User: The target is a Rap1a immunity protein domain-containing protein from Pseudooceanicola.

Target sequence: MCLRYGICGALLTAALALPASAGSRVYAGDEAAALRCAAEFSYSAHVLSRQGLMSDHHRQVATKTTYYLLEHHVSGSFEDKLGAYEGVLAGMPLDDPDRVRASVLRMAECEKRFLQQRP

Starting nanobody, numbered sequentially along the chain: QVQLVESGGGLVQAGDSLRLSCAASGRTLSEYIMAWFRQAPGKEREFVAAISARGSRTYYADSVRGRFTISKDNAKNTVNLRMNSLKSEDTAIYYCAAGDELGGAYRDKENAYLYWGQGTQVTVSS

A model of the two together, with the target as the first chain:
């Protein structure tokens, strides 16, 4: 429970962070894993599209996968989910080739964990 | 496949207001995070403002916060930048850019944007 002004959901702004919506929320367990997975698909789609290595179709599939994870595997309001997702994504640098390769491996794990039983 | 065209630039006096517009064709702006960047002579291109794909979130560089307002007009498929209290340091070429709808975490990185306009000159004389 928030006890004083400035404690409730508000965070000190980092140089790269947005002012968070009032719905900033900390996730754990399967929900944190789903948030990381949503960010991995979005990160990979962003990097690969910029390099011309991803078709429009595959970019759209990655976007839909990100929304699926946020909708079905992360609880809370859309603002809560978006805030947490953007926080995870902000930690993924666009100019690090090792991070891109790691993201590919993590997407395979995400597929096994969350996506094989899609409705 | 998205074309962006800026308009509304010009020569103004310090303290004046100006409104830039960016018209998009090829795709609706509701699919993209949209941003304005600017480049002064001899300087690197810098982030000015961005608006989320749904239009519900806006972001500003510290140097323009409180003076500039970004907005979308979905009916006209345009994004606008209203610039109040202009200063000589606001002199630059202003560029409209469009990026991935989920790329809000990267909103201030020019390399996060896929499509760019040709730019419109804003000159603020003292």
């Amino acid at each position: 429970m928030c006890l004083r002004y400035g404690i409730c959901g508000a965070l000190l702004t980092a140089a790269l962070a947005l002012p968070a919506s009032a719905g900033s929320r900390v996730y754990a367990g399967d929900e944190a894993a789903a948030l990381r997975c949503a960010a991995e698909f979005s990160y990979s789609a962003h990097v690969l599209s910029r390099q011309g290595l991803m078709s429009d179709h595959h970019r759209q599939v990655a976007t839909k996968t990100t929304y699926y994870l946020l909708e079905h595997h992360v609880s809370g309001s859309f603002e809560d989910k978006l805030g947490a997702y953007e926080g995870v994504l902000a930690g993924m640098p666009l100019d690090d080739p090792d991070r891109v390769r790691a993201s590919v491996l993590r997407m395979a794990e995400c597929e096994k964990r969350f996506l094989q039983q899609r409705p | 496949q998205v074309q962006l065209v800026e308009s509304g630039g010009g020569l103004v006096q310090a303290g004046d207001s100006l409104r830039l517009s960016c018209a998009a064709s090829g795709r609706t702006l509701s699919e993209y995070i949209m941003a304005w960047f600017r480049q002064a002579p001899g300087k690197e291109r810098e982030f000015v403002a961005a608006i989320s794909a749904r239009g519900s979130r806006t972001y500003y560089a510290d140097s323009v916060r409180g003076r500039f307002t970004i907005s979308k007009d979905n009916a006209k498929n345009t994004v606008n930048l209203r610039m109040n209290s202009l200063k000589s340091e606001d002199t630059a070429i202003y560029y409209c850019a469009a990026g991935d709808e989920l790329g809000g975490a990267y909103r201030d990185k020019e390399n996060a944007y896929l499509y760019w306009g040709q730019g419109t000159q804003v000159t603020v004389s003292s």

Expert: Every structure and outcome here is a computed prediction, with no experimental confirmation.

User: What happens with glutamine in place of Gly99, in the binder's CDR3?

Expert: Predicted affinity is much higher. Glycine has no lasting contact, whereas glutamine's amide hydrogen-bonds to the target's His46. Binder Asp100 also gains a hydrogen bond to target Thr63, while binder Ala105 loses contact with target Glu86. The added polar bonds probably account for the gain. This design becomes the baseline.

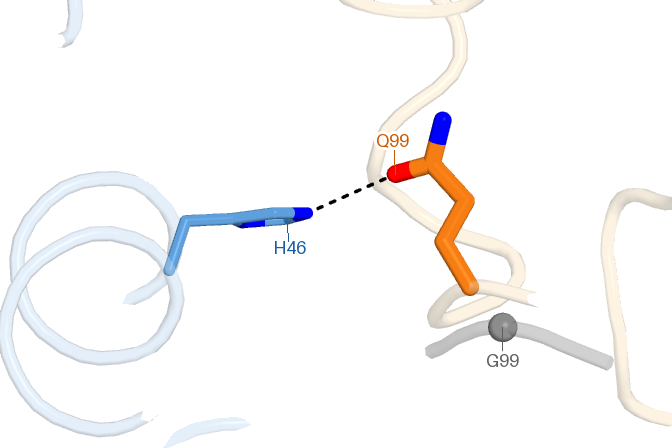
Glutamine in place of Gly99 near target His46, with the old residue gray, the new orange and the target's blue. Dashes in these pictures mark polar contacts in a single prediction; the text counts only contacts that most of the models share.

User: And aspartate in place of Leu102, also in CDR3?

Expert: Predicted affinity is far lower. Leucine nestles against the target's Thr63, Thr66, Tyr67 and Tyr85, and its backbone hydrogen-bonds to Tyr85. With aspartate, the binder has no reliable placement. Burying a charge among those rings and methyl groups is probably costly, so leucine stays.

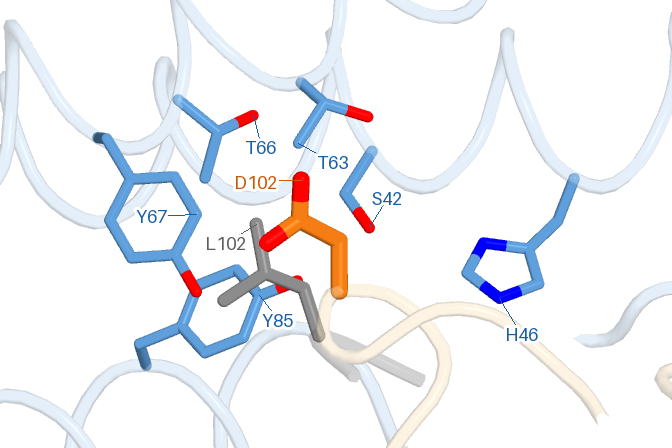
Aspartate in place of Leu102, overlaid on the baseline pose near target Thr63, Thr66, Tyr67 and Tyr85.

User: What about serine in place of Tyr106 and arginine in place of Tyr115, both in CDR3?

Expert: The pair gives much lower predicted affinity and is dropped. Tyr106 rests against the target's His46, Leu89 and Leu94 and hydrogen-bonds to the backbone of Leu89 and Met92, whereas Tyr115 only grazes target Arg59. The new design's position is uncertain. Losing the well-connected ring is the likelier cause, though this design cannot separate the swaps.

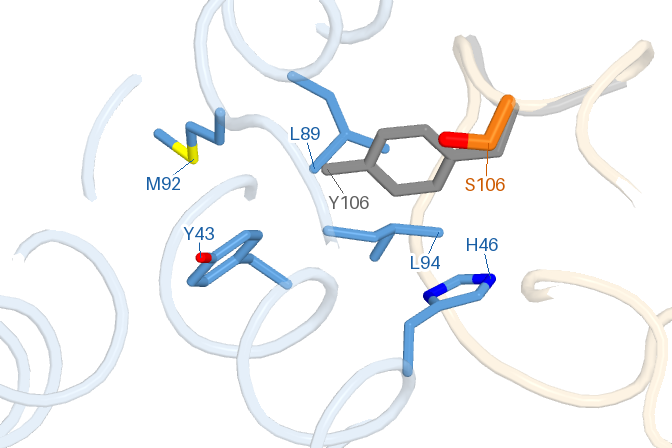
Serine in place of Tyr106, overlaid on the baseline pose near target His46, Leu89, Met92 and Leu94.

User: How about tyrosine in place of Arg57, in CDR2, with serine in place of Gln99?

Expert: Predicted affinity is far lower than the baseline's. Arg57 forms a salt bridge with target Glu86, and Gln99 bonds to target His46. Tyrosine lacks the charge and serine the reach, and no dependable complex emerges. Either swap could be responsible, and neither is kept.

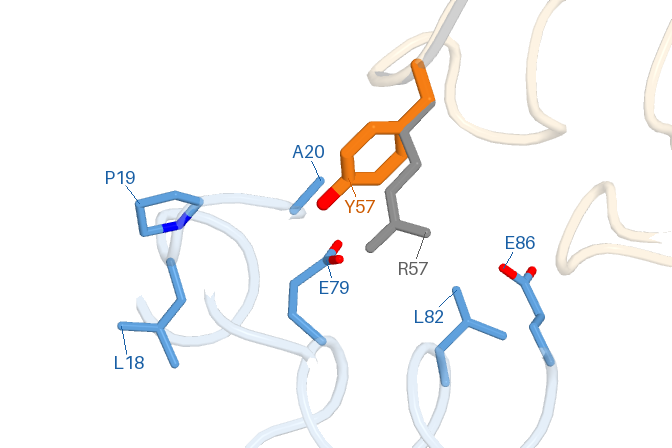
Tyrosine in place of Arg57, overlaid on the baseline pose near target Glu79, Leu82 and Glu86.

User: What does asparagine in place of Tyr115 do?

Expert: It leaves predicted affinity about the same. Tyrosine's faint contact with target Arg59 disappears, and asparagine finds no regular partner, suggesting that this ring contributes little. The baseline keeps Tyr115.

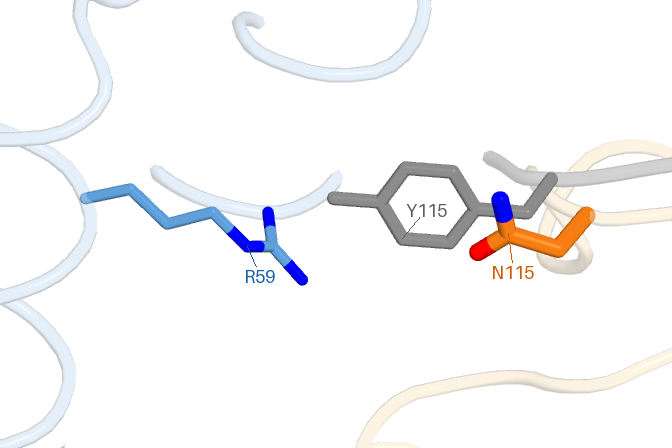
Asparagine in place of Tyr115, near target Arg59.

User: And methionine in place of Tyr106?

Expert: That design has much lower predicted affinity. Methionine is hydrophobic, but it has neither a flat ring to lay against the target's leucines nor a hydroxyl for the target's backbone, and the binding arrangement becomes uncertain. Greasiness alone appears insufficient, so tyrosine stays.

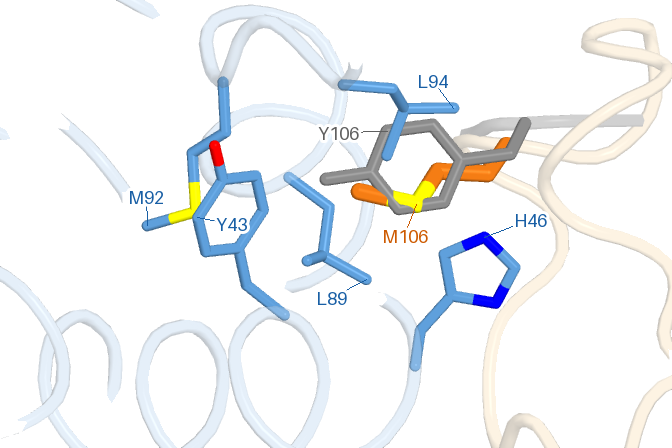
Methionine in place of Tyr106, near target His46, Leu89, Met92 and Leu94.

User: What about isoleucine in place of Arg54, in CDR2, plus tyrosine in place of Asn111, in CDR3?

Expert: Together they make predicted affinity far lower. In the baseline, Arg54 has no consistent partner, while Asn111 lies against target Leu94 and bonds through its backbone to target Arg50. The new design settles into no trustworthy position. A bulky ring may crowd Asn111's site, but the effects are not separated. Both swaps are discarded.

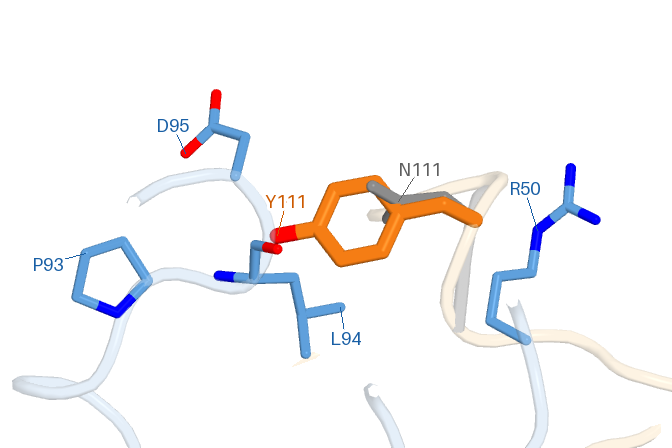
Tyrosine in place of Asn111, overlaid on the baseline pose near target Arg50, Leu94 and Asp95.

User: How does histidine in place of Gln99 fare?

Expert: Predicted affinity is lower. Histidine does not reproduce the bond to target His46, and the interface shifts. Binder Ser56, Asp100 and Glu101 pick up target Glu79, Arg59 and Leu89, respectively. However, binder Glu101 and Leu102 lose their hydrogen bonds to target Tyr67 and Tyr85, and binder Ala105 leaves target Ala90. Flexible glutamine seems to fit better than a rigid ring, and it stays.

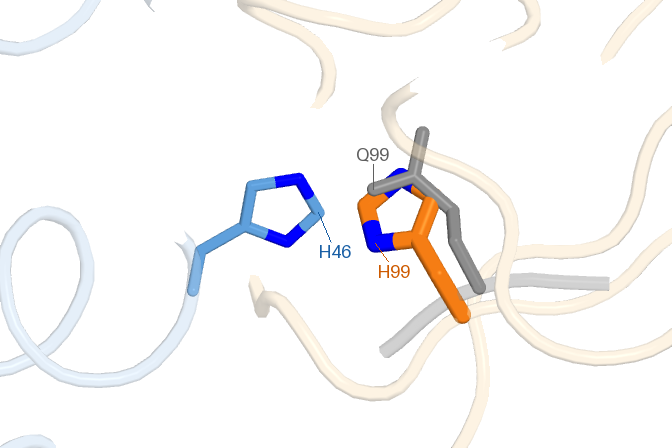
Histidine in place of Gln99, near target His46.

User: And phenylalanine in place of Tyr106?

Expert: The result is lower predicted affinity. The ring still meets target Leu89 and Leu94, but the His46 contact and the bonds to the target's backbone are gone, although binder Ala105 regains target Glu86. Since phenylalanine holds a pose and methionine does not, the ring probably seats this residue and the hydroxyl secures it. Tyrosine remains.

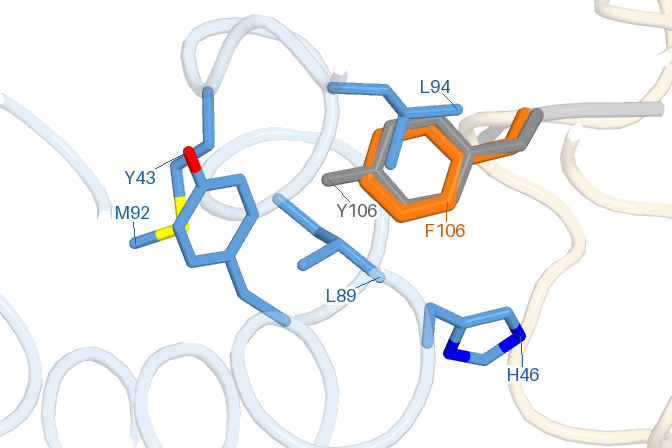
Phenylalanine in place of Tyr106, near target His46, Leu89, Met92 and Leu94.

User: What happens with leucine in place of Gly103, in CDR3?

Expert: Predicted affinity is higher. Glycine only brushes target His46 and Leu89, whereas leucine presses against the His46 ring, and binder Asn111 gains a backbone bond to that histidine. This apparently outweighs losing the links from binder Arg57, Gln99 and Asp100 to target Glu86, His46 and Thr63, respectively. This design is the new baseline.

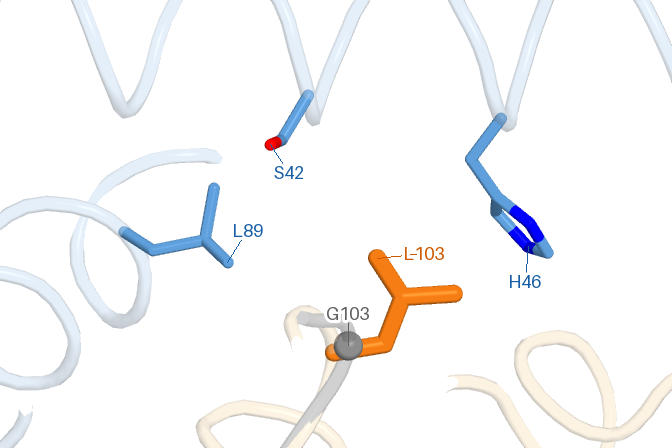
Leucine in place of Gly103, near target Ser42, His46 and Leu89.

User: What about tyrosine in place of Arg54?

Expert: Predicted affinity is essentially unchanged. In this baseline, arginine leans on target Phe78. Tyrosine makes no lasting contact, while binder Leu103 adds one with target Ser42. The Phe78 contact looks dispensable, but the baseline retains Arg54.

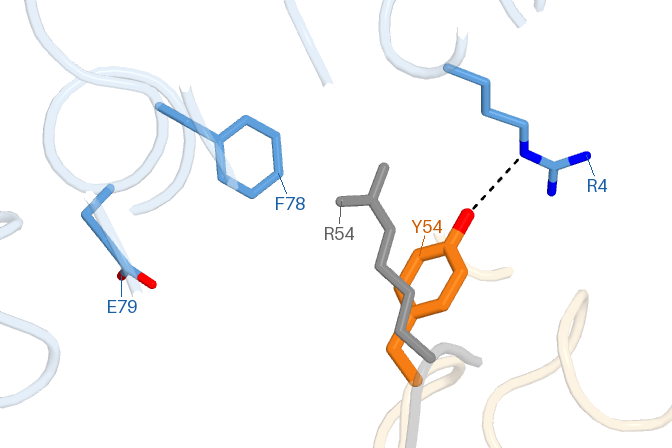
Tyrosine in place of Arg54, near target Phe78 and Glu79.

User: And valine in place of Ala53 with histidine in place of Arg57, both in CDR2?

Expert: This pair has higher predicted affinity. Neither residue at 53 engages the target steadily. Arg57 by now forms a salt bridge with target Glu79, which histidine merely skims, while binder Leu102 gains contact with target Thr63. These contacts do not readily explain the improvement, and neither swap can be credited alone. Both enter the baseline.

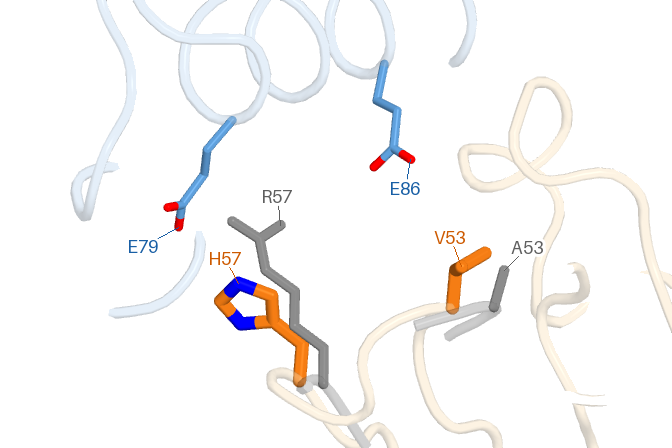
Histidine in place of Arg57 and valine in place of Ala53, with target Glu79 and Glu86.

User: How about tyrosine in place of Leu114, in CDR3?

Expert: There is little change in predicted affinity. Leucine has no regular target contact, while tyrosine both rests on target His46 and hydrogen-bonds to it. Why that brings no gain is unclear from the contacts. The swap is not carried forward.

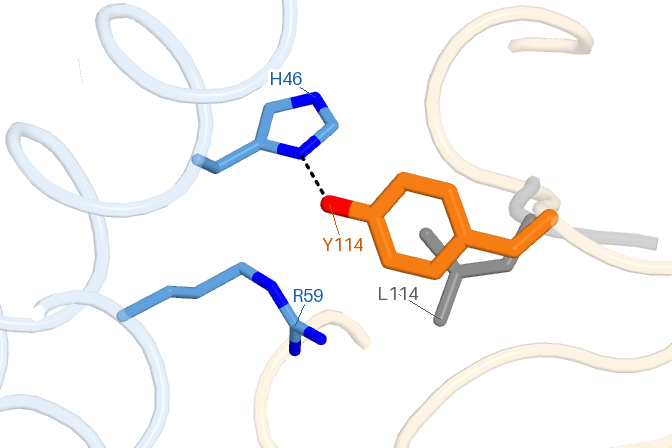
Tyrosine in place of Leu114, near target His46 and Arg59.

User: And proline in place of Glu110, also in CDR3?

Expert: Predicted affinity comes out lower. Neither residue makes a steady contact with the target, so contacts offer no explanation. Proline restricts the backbone and may disturb the loop beside binder Asn111. Glutamate stays.

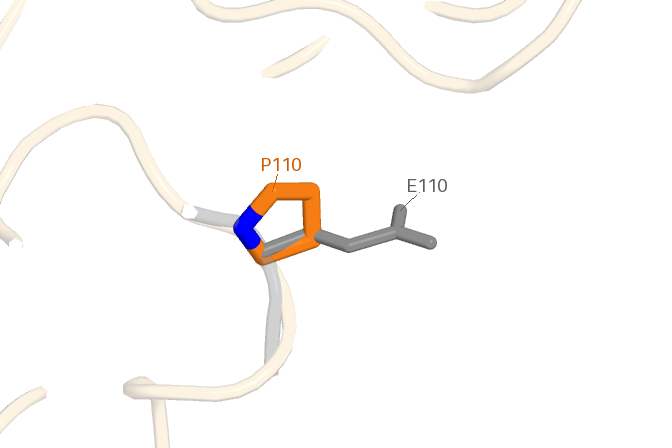
Proline in place of Glu110, with no target residue close enough to be drawn.

User: What about glycine in place of Ala112 and aspartate in place of Leu114, both in CDR3?

Expert: Predicted affinity is higher with these swaps. Glycine, like alanine, only grazes target His46 and Leu94, while aspartate comes into light contact with target His46 and Arg50. Binder Asn111 gains a hydrogen bond to target Asp95, and binder Leu102 loses target Thr63. A more flexible loop or a negative charge near Arg50 could help, but their shares are unknown. Both join the baseline.

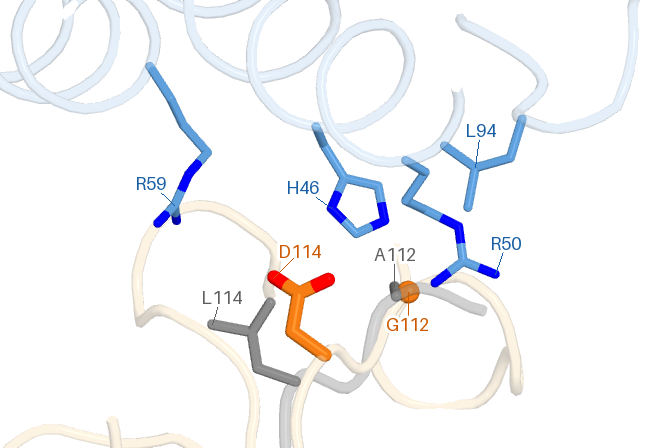
Aspartate in place of Leu114 and glycine in place of Ala112, near target His46, Arg50, Arg59 and Leu94.

User: And glutamate in place of Arg107 with phenylalanine in place of Gly112, again in CDR3?

Expert: They give much lower predicted affinity. Arg107 forms a salt bridge with target Glu86, and Gly112 sits lightly by target His46 and Leu94. The new design has no credible placement. Glutamate could repel Glu86, phenylalanine could crowd its neighbors, or both. The baseline stands.

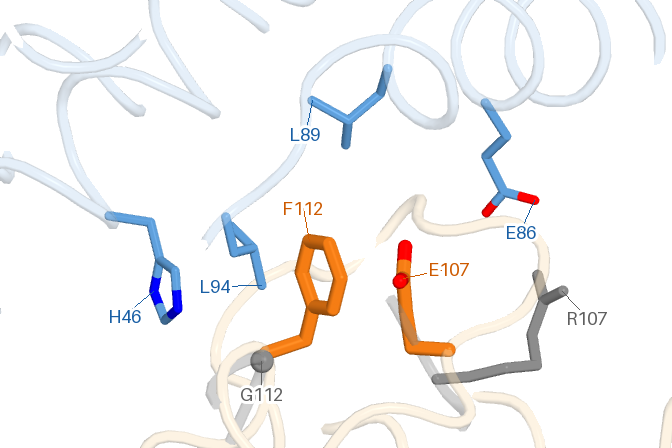
Glutamate in place of Arg107 and phenylalanine in place of Gly112, overlaid on the baseline pose near target His46, Glu86, Leu89 and Leu94.

User: Which design is best overall?

Expert: The one carrying Val53, His57, Gln99, Leu103, Gly112 and Asp114. Its predicted affinity is much higher than the starting nanobody's, and its interface is modelled with confidence.

Final sequence: QVQLVESGGGLVQAGDSLRLSCAASGRTLSEYIMAWFRQAPGKEREFVAAISVRGSHTYYADSVRGRFTISKDNAKNTVNLRMNSLKSEDTAIYYCAAQDELLGAYRDKENGYDYWGQGTQVTVSS

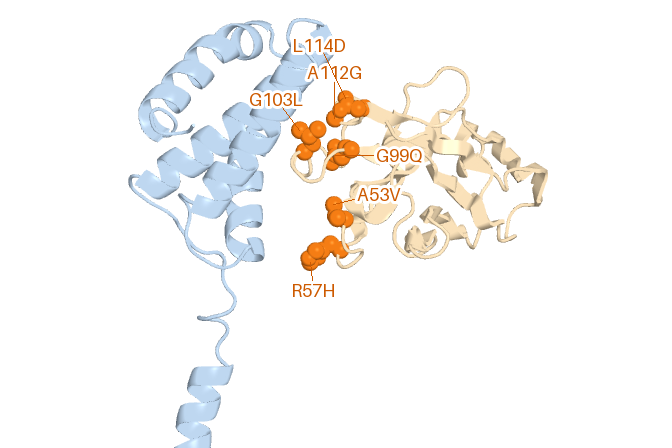
The whole final complex, with the target pale blue, the binder pale orange and side chains that differ from the start as orange spheres.

User: What does this target want from a binder?

Expert: The predictions favor an interface carried by CDR3 on a mostly helical surface. They most clearly favor a hydrophobic Leu102 against target Thr66, Tyr67 and Tyr85, and Tyr106, with its ring on target Leu89 and Leu94 and its hydroxyl available to the target's backbone. Leucine is preferred to glycine at 103, against target His46. Glutamine is favored at 99, although its bond to His46 does not persist.

In the final model, the small Ala105 fits against target Glu86, Leu89 and Ala90. Polar support comes from Glu101 to target Tyr67, Arg107 to target Glu86, and Asn111 to target His46 and Asp95. None of those binder residues is swapped alone, so their individual importance is uncertain.

The predictions disfavor aspartate at 102, replacing Tyr106, histidine at 99 and proline at 110. Bulky rings at 111 or 112 and a charge reversal at 107 also look risky, though that evidence comes only from paired swaps.